# Reading the interface between a minibinder and a DUF177 domain

The target is a DUF177 domain-containing protein from an Anaerolineaceae bacterium.

Target sequence: MLRLKVGHILNKPVGFVSDVQIKGKEFHIASDLFVDSLFGSISLTRVPLGILVAGDVEATSSTECGRCLVNHLSTTSASISELYSEHDNEQSQFTIGDNCELDLGPFFRELLLVLEPIQALCLPECKGLCANCGANLNKSECECCEENINENLSIAF

Starting binder sequence: GRRRIRRLYNELRRTAREFLEALDSGDREEAVRLLERFLRLFREFIREAARIEDREERREVKDAVEDAMRMGDFIIEALARQ

Predicted structure:
């Protein structure tokens, strides 16, 4: 749960800055988003309408390789910039709650989902699985794949 | 859909440019209002992008998301230098 208590900042003059380290392990950002670790450095700046959140975060999660299907740790980095409103008319979860807390979870969820690599590979040069026998070609060679197909569509024209 | 995402991206670029113009003219109040608008548009943009289920379509939007993040970093840094 990524909630920050900010009551002490709300009482400060505009321009006050507080730095926060985010460190979390093995938790759900949302029901559909689990991370093995999340860490980052963010600043909380008192502005007239609320609190400006800015900084960098890095999330690490176990994911399935898109080619060989082996699970591996994948890291996603993001810069965040978001305004949490004290008394906004906006009907969103990006408001400061009555208990003077910021809930960073919803924004992190959306941002991390968008920045997730489309093909999360265990290695940039992952060879994947043999289509014939299912062998993991990163760990072994398989006789099914040794036959090189002659390239009849070579660059000749 | 994709048309809404493109419109939001274009509005982000326009708002960032207007912010820099306001900063250059010394109109700090307008610059702050434009920053607030930028962040609101960015929030909508990320939400729309996060709804994309098709991986190829999401890839096409990721570059725009990263550009928008850089715009946000730049305008926040520019304001902080004031």
């Amino acid at each position: 749960m990524l909630r920050l208590k900010v009551g002490h900042i709300l009482n400060k003059p505009v321009g006050f800055v507080s730095d926060v380290q985010i460190k979390g392990k093995e938790f759900h950002i949302a029901s559909d988003l689990f991370v093995d670790s999340l860490f980052g450095s963010i600043s909380l700046t008192r502005v007239p309408l609320g609190i400006l959140v800015a900084g960098d975060v890095e999330a690490t999660s176990s994911t399935e390789c898109g080619r060989c299907l082996v699970n591996h740790l994948s890291t996603t980095s993001a810069s965040i910039s978001e305004l949490y409103s004290e008394h906004d008319n906006e009907q969103s979860q990006f408001t400061i709650g009555d208990n003077c807390e910021l809930d960073l979870g919803p924004f992190f969820r959306e941002l991390l989902l968008v920045l997730e690599p489309i093909q999360a590979l265990c290695l940039p040069e992952c060879k994947g699985l043999c289509a014939n026998c299912g062998a993991n070609l990163n760990k072994s060679e398989c006789e099914c794949c040794e036959e090189n197909i002659n390239e009849n569509l070579s660059i000749a024209f | 859909g994709r048309r809404r995402i493109r419109r939001l991206y274009n509005e982000l670029r326009r708002t960032a440019r207007e912010f820099l113009e306001a900063l250059d003219s010394g109109d700090r109040e307008e610059a702050v209002r434009l920053l607030e608008r930028f962040l609101r548009l960015f929030r909508e943009f990320i939400r729309e992008a996060a709804r994309i289920e098709d991986r190829e379509e999401r890839r096409e939007v990721k570059d725009a998301v990263e550009d928008a993040m850089r715009m946000g970093d730049f305008i926040i840094e520019a304001l902080a230098r004031q």

Every structure and effect described here is a computational prediction, with no assay behind it.

## The target's Phe107 to Ile118 stretch

The first variant is I46V/R59E. Binder Ile46, in helix 2, rests against target Glu110 and Leu111, while Arg59, in helix 3, lies against target Ile118. Predicted affinity increases, and the pair becomes the baseline. Val46 keeps the old partners and adds target Phe107, and Glu59 stays on Ile118. Binder Arg55 gains a hydrogen bond to the target's Pro117 backbone, while Glu56 and Arg58 meet target Ile118 and Val114, respectively. The helices may sit more snugly, though neither mutation can be credited alone.

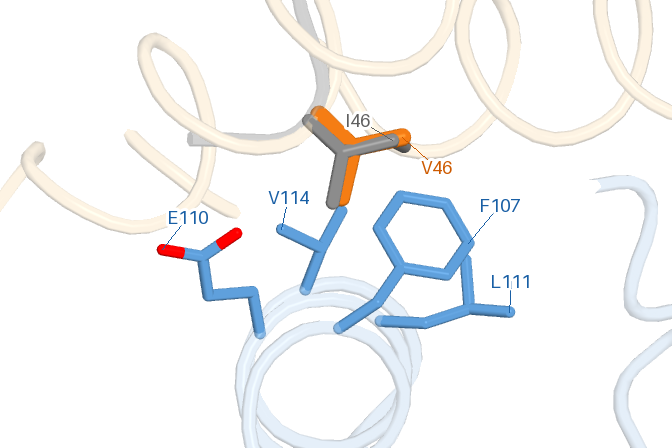
I46V near target Phe107, Glu110, Leu111 and Val114, with the old side chain gray, the new one orange and target residues blue. Throughout, dashed lines are the polar contacts of just the one model drawn; the text follows the consensus of the predictions, so the two can differ.

Next comes R55N/E56M, in helix 3. Besides its hydrogen bond, binder Arg55 forms a salt bridge with target Glu116, and Glu56 leans on target Ile118. The pair is predicted to be strongly deleterious. No reliable placement of the binder emerges. Asparagine lacks arginine's reach and charge, which could matter, but methionine may share the blame.

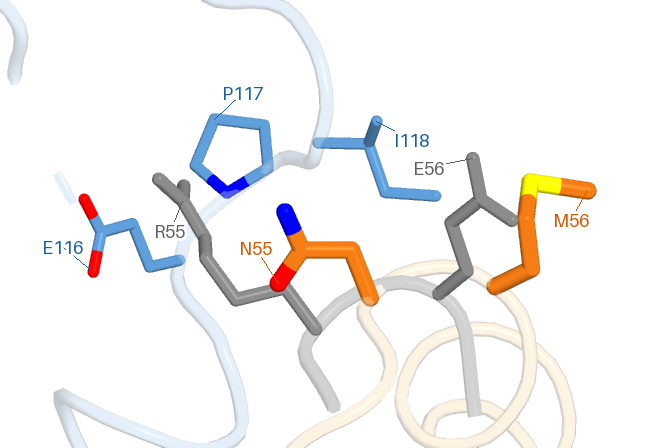
R55N/E56M beside target Glu116, Pro117 and Ile118.

## Around target Leu83

E36Q removes a charge from helix 2, where binder Glu36 touches target Leu49 and Leu83. Predicted affinity decreases. Gln36 keeps Leu83, trades Leu49 for Gln91 and hydrogen-bonds to target Ser85. Meanwhile, binder Arg43 loses its packing against target Glu82 and its hydrogen bond to the Leu83 backbone. That rearrangement may cost more than the new bond returns.

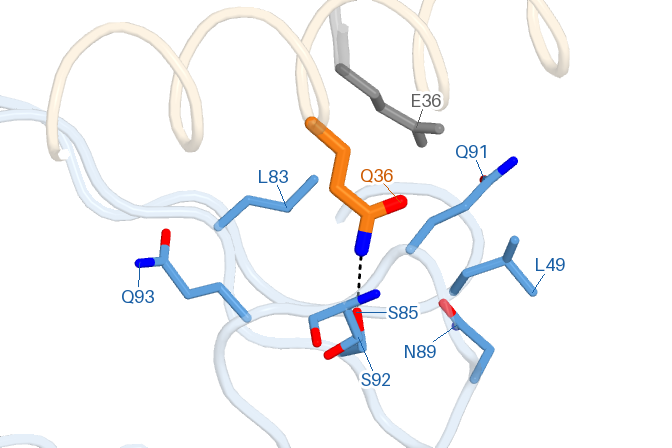
E36Q among target Leu49, Leu83, Ser85 and Gln91.

## Facing target Glu110 to Ile118

R47K/R58K turns two binder arginines into lysines. Arg47, in helix 2, makes a salt bridge with target Glu110; Arg58, in helix 3, hydrogen-bonds to the target's Leu113 backbone and covers Val114. This variant is predicted to be severely damaging. Lys47 still touches Glu110 but without the salt bridge, and Lys58 moves to target Ile118. Charge alone evidently falls short, perhaps because lysine lacks arginine's broad hydrogen-bonding head at one or both sites.

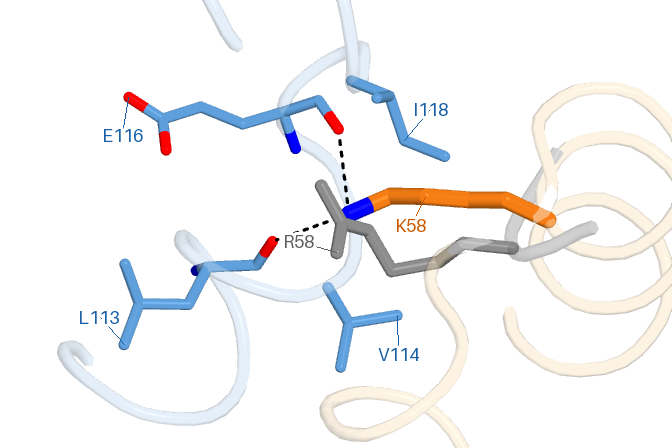
R58K near target Leu113, Val114, Glu116 and Ile118, with the old binder laid onto the new pose.

R55G removes the binder side chain that reaches target Glu116 and the Pro117 backbone. The mutation is predicted to be deleterious. Gly55 only grazes target Ile118, and binder Arg43 again loosens its hold on target Glu82 and Leu83. This single mutation shows that arginine suits the site better, probably through both its polar contacts and its greater preference for a helix.

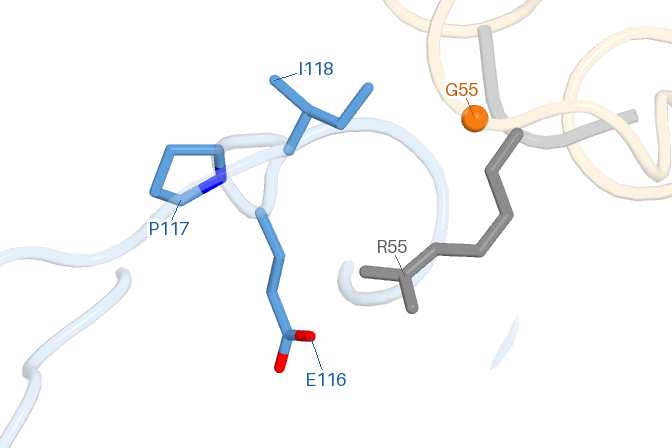
R55G next to target Glu116, Pro117 and Ile118.

R55Q/K62G changes the same arginine along with binder Lys62, which lies against target Leu115 and hydrogen-bonds to its backbone. Predicted affinity decreases sharply. The complex has no trustworthy modelled arrangement. Losing both positive side chains plausibly frees this end of the interface, and a glycine within helix 3 could also weaken the fold.

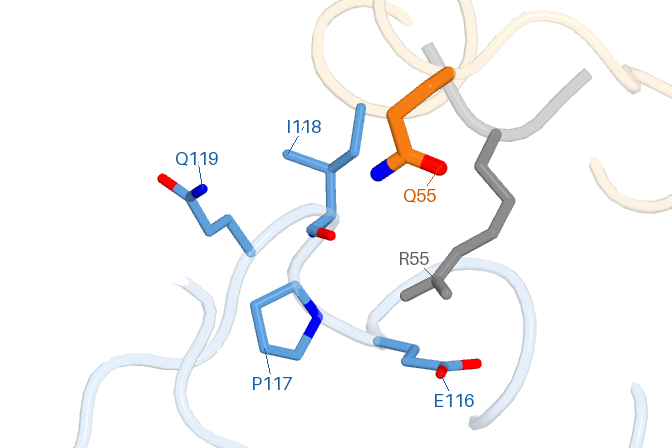
R55Q near target Glu116, Pro117, Ile118 and Gln119, with the variant laid onto the earlier design's pose.

## Along helix 2

V32F enlarges binder Val32, which has no consistent contact with the target. The mutation is predicted to be beneficial and joins the baseline. Phe32 reaches target Val47 and Pro48. Binder Leu39 also picks up target Glu82 and Leu83, and Ile76 meets target Leu52, although Glu36 leaves target Leu49. The ring probably helps by covering a nonpolar patch that valine was too short to reach.

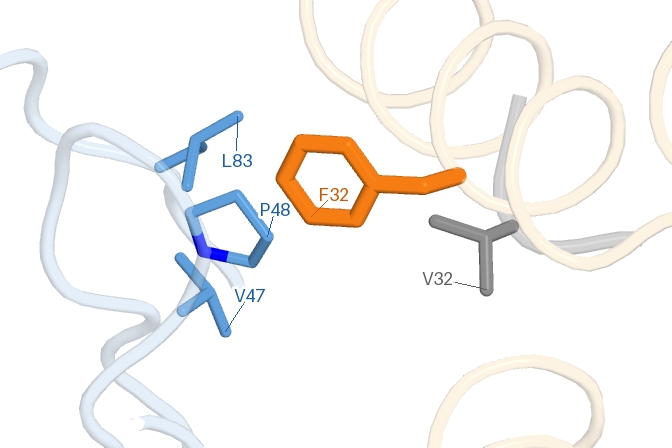
V32F beside target Val47, Pro48 and Leu83.

In F42Y/D73S, binder Phe42 starts out against target Phe107, while Asp73, in helix 3, only brushes target Ser79 and Ser81. The combination is predicted to be advantageous, so both mutations are carried forward. Tyr42 and Ser73 keep the same partners, and binder Arg43 gains a hydrogen bond to target Gln91. Tyrosine preserves the aromatic contact and serine removes a charge at the rim, but the contacts do not reveal which matters.

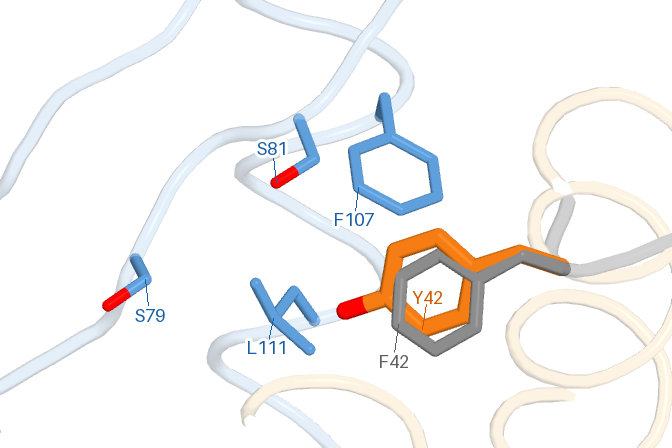
F42Y near target Phe107, Leu111, Ser79 and Ser81.

## Near target Gln91 and Ser79

R40F/R70G replaces binder Arg40, which skims target Gln91 from helix 2, and Arg70, which makes no lasting target contact from helix 3. The result is predicted to be neutral, and the baseline stands. Phe40 settles against Gln91 and Gly70 stays clear, but binder Arg43 loses its hydrogen bonds to target Leu83 and Gln91. The gain and losses may cancel.

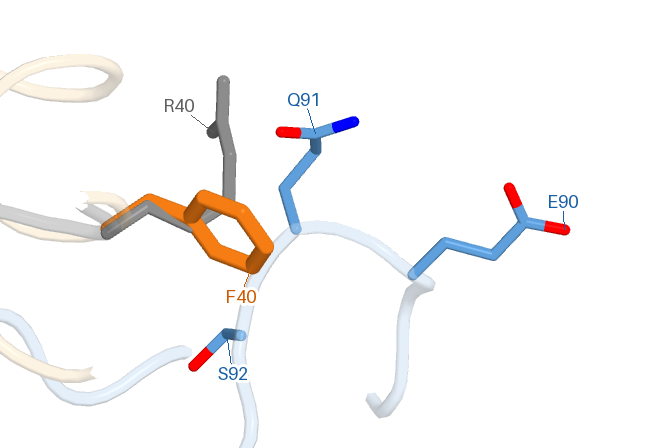
R40F by target Glu90, Gln91 and Ser92.

R40Y/M69R tries another ring in place of Arg40 and changes binder Met69, which nestles among target Ala78, Ser79, Leu111 and Leu115. A large decrease in predicted affinity follows. Tyr40 contacts Gln91 much as phenylalanine did, while Arg69 retains only Ser79. New polar contacts, from binder Glu36 to target Asn89 and Arg58 to target Glu116, do not compensate. M69R is the likelier cause, since it brings a charge to a largely nonpolar pocket, though it is not tested alone.

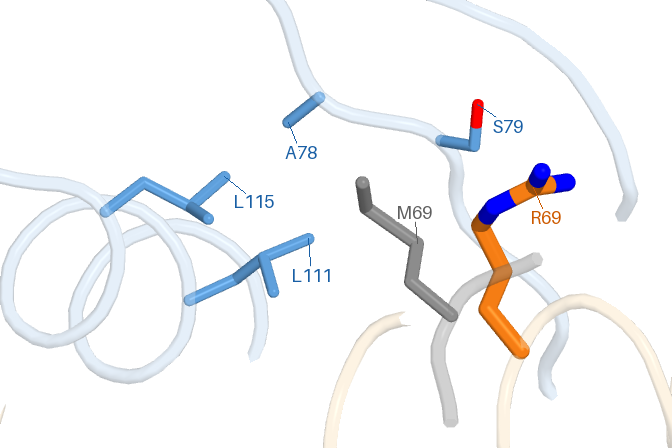
M69R among target Ala78, Ser79, Leu111 and Leu115.

## Around target Val114 and Ile118

R58K/E59R revisits binder Arg58, which holds target Leu113 and Val114, and restores the original arginine in place of Glu59, which touches target Ile118. This pair is predicted to be tolerated, without displacing the baseline. Lys58 shifts to Ile118 and Arg59 hardly reaches it. Binder Arg55 loses its bonds to target Glu116 and Pro117, so those particular bonds appear dispensable here. The result also casts suspicion on R47K in the earlier double lysine variant, although the backgrounds differ.

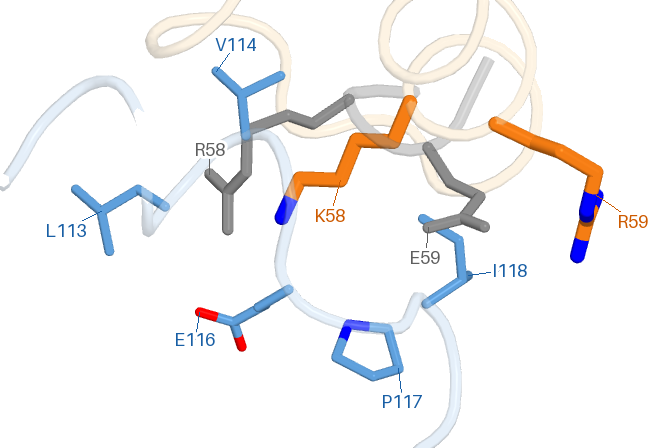
R58K/E59R alongside target Leu113, Val114, Glu116, Pro117 and Ile118.

A49W/E59W introduces two tryptophans. Binder Ala49, in helix 2, sits against target Val114, and Glu59 against target Ile118. The variant is predicted to be highly damaging. The binder cannot be placed with confidence, so its contacts are unknown. A space filled by alanine may well have no room for tryptophan, but a contribution from Trp59 cannot be excluded.

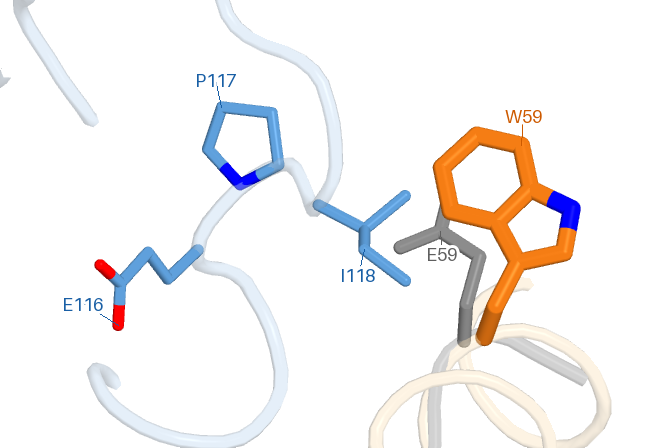
E59W near target Glu116, Pro117 and Ile118, with the variant laid onto the earlier design's pose.

## The ends of helix 3 and the preceding loop

E56R/I76V alters both ends of the helix. Binder Glu56 touches target Ile118, and Ile76 spans target Leu52, Ala54 and Ser81. Predicted affinity is essentially unchanged, and neither mutation is kept. Arg56 still meets Ile118, while the smaller Val76 keeps only Leu52. The contact at 56 probably relies on side-chain carbons that either charge can supply, and position 76 seems to allow some trimming.

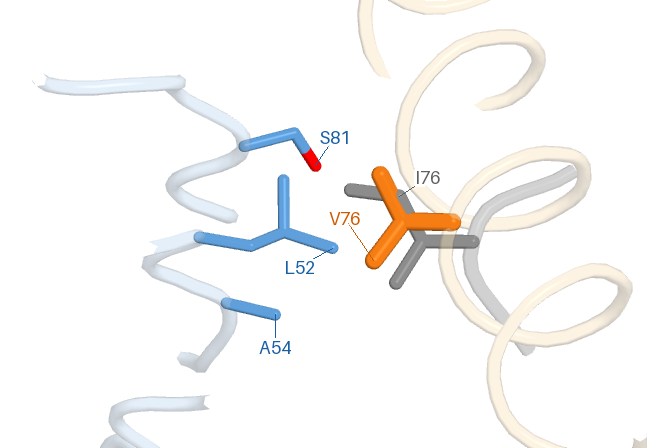
I76V facing target Leu52, Ala54 and Ser81.

A80L lengthens binder Ala80, near the C-terminus, which has no regular target partner. It is predicted to be neutral and is not adopted. Leu80 just brushes target Thr45 and Leu52, while binder Arg43 loses its bond to target Gln91 and Arg55 its salt bridge to target Glu116. The leucine probably buries too little surface to help.

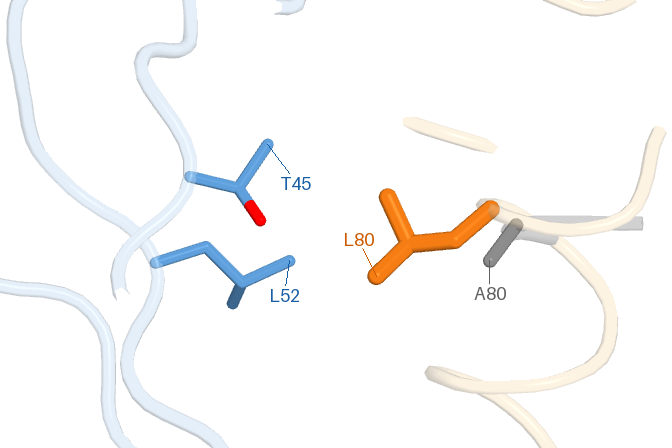
A80L near target Thr45 and Leu52.

E53R/E56R reverses two binder charges. Glu53, in the loop between helices 2 and 3, has no steady partner on the target, and Glu56 lies against target Ile118. Both reversals together are predicted to be tolerated, leaving the baseline in place. Arg53 stays out of contact and Arg56 keeps Ile118, though binder Arg58 loses its hydrogen bond to target Leu113. Charge seems to matter little at these two positions.

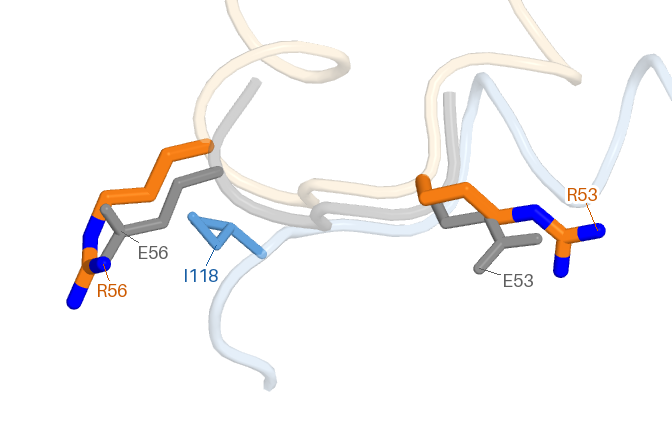
E56R/E53R with target Ile118.

D54E lengthens binder Asp54, another loop residue without a persistent target contact. Predicted affinity holds level, and the aspartate stays. Glu54 also remains clear of the target, as might be expected of a conservative swap outside the interface. The bond from binder Arg43 to target Gln91 disappears again without evident cost.

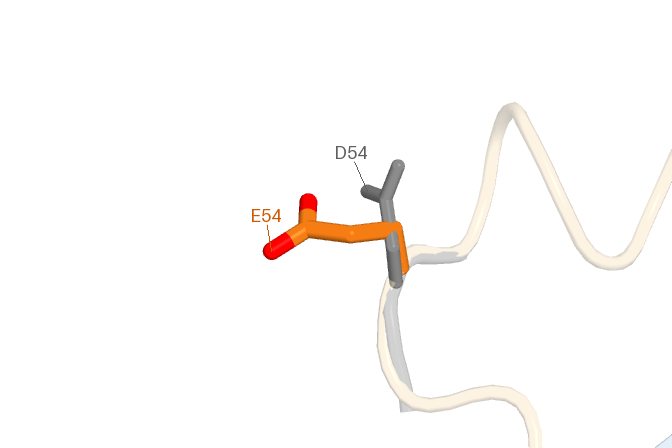
D54E, with no target residue close enough to be drawn.

## The middle of helix 3

V65W/G72S enlarges binder Val65, which presses against target Val114, and Gly72, which lightly touches target Ser81. The pair is predicted to be strongly deleterious. No dependable binding pose remains. Tryptophan could crowd the target helix, and even serine might be too large where glycine allows a close approach; the variant cannot separate these explanations.

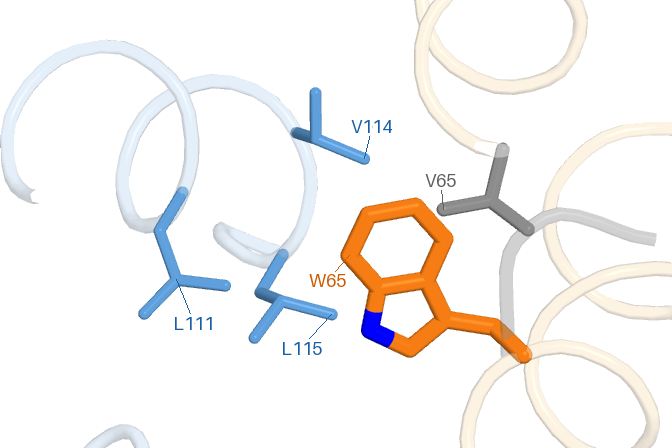
V65W beside target Leu111, Val114 and Leu115.

## The whole interface

The best design is the baseline carrying V32F/F42Y/I46V/R59E/D73S. Its predicted affinity is far higher than that of the starting binder, and its interface is modelled with confidence.

Final binder sequence: GRRRIRRLYNELRRTAREFLEALDSGDREEAFRLLERFLRLYREFVREAARIEDREEREEVKDAVEDAMRMGSFIIEALARQ

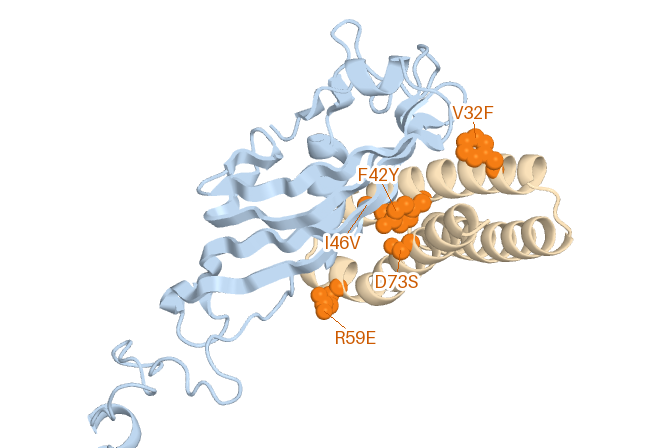
The final complex, with the target pale blue, the binder pale orange and side chains that differ from the start as orange spheres.

The predictions favor a close nonpolar fit along the target helix bearing Phe107, Leu111, Val114 and Leu115. The binder supplies an aromatic ring at 42, compact side chains at 46, 49 and 65, and methionine at 69. Leu39 and Ile76 cover the neighboring target strands, and an aromatic residue at 32 extends the interface to target Val47 and Pro48, the clearest gain from a single mutation.

Around this core, the predictions favor long, positive binder side chains: Arg43 at target Glu82, Arg47 at Glu110, Arg55 near Glu116 and Pro117, and Lys62 at the Leu115 backbone. Glutamate is preferred to glutamine at binder position 36. Positions 40, 53, 54, 56, 70 and 80 accept some substitutions without predicted benefit.

The models argue against replacing binder Arg55 with a shorter, uncharged residue. They also suggest avoiding tryptophan at 49 or 65, a charge at 69, lysine at 47 and glycine at 62, although each of these warnings rests on a paired mutation.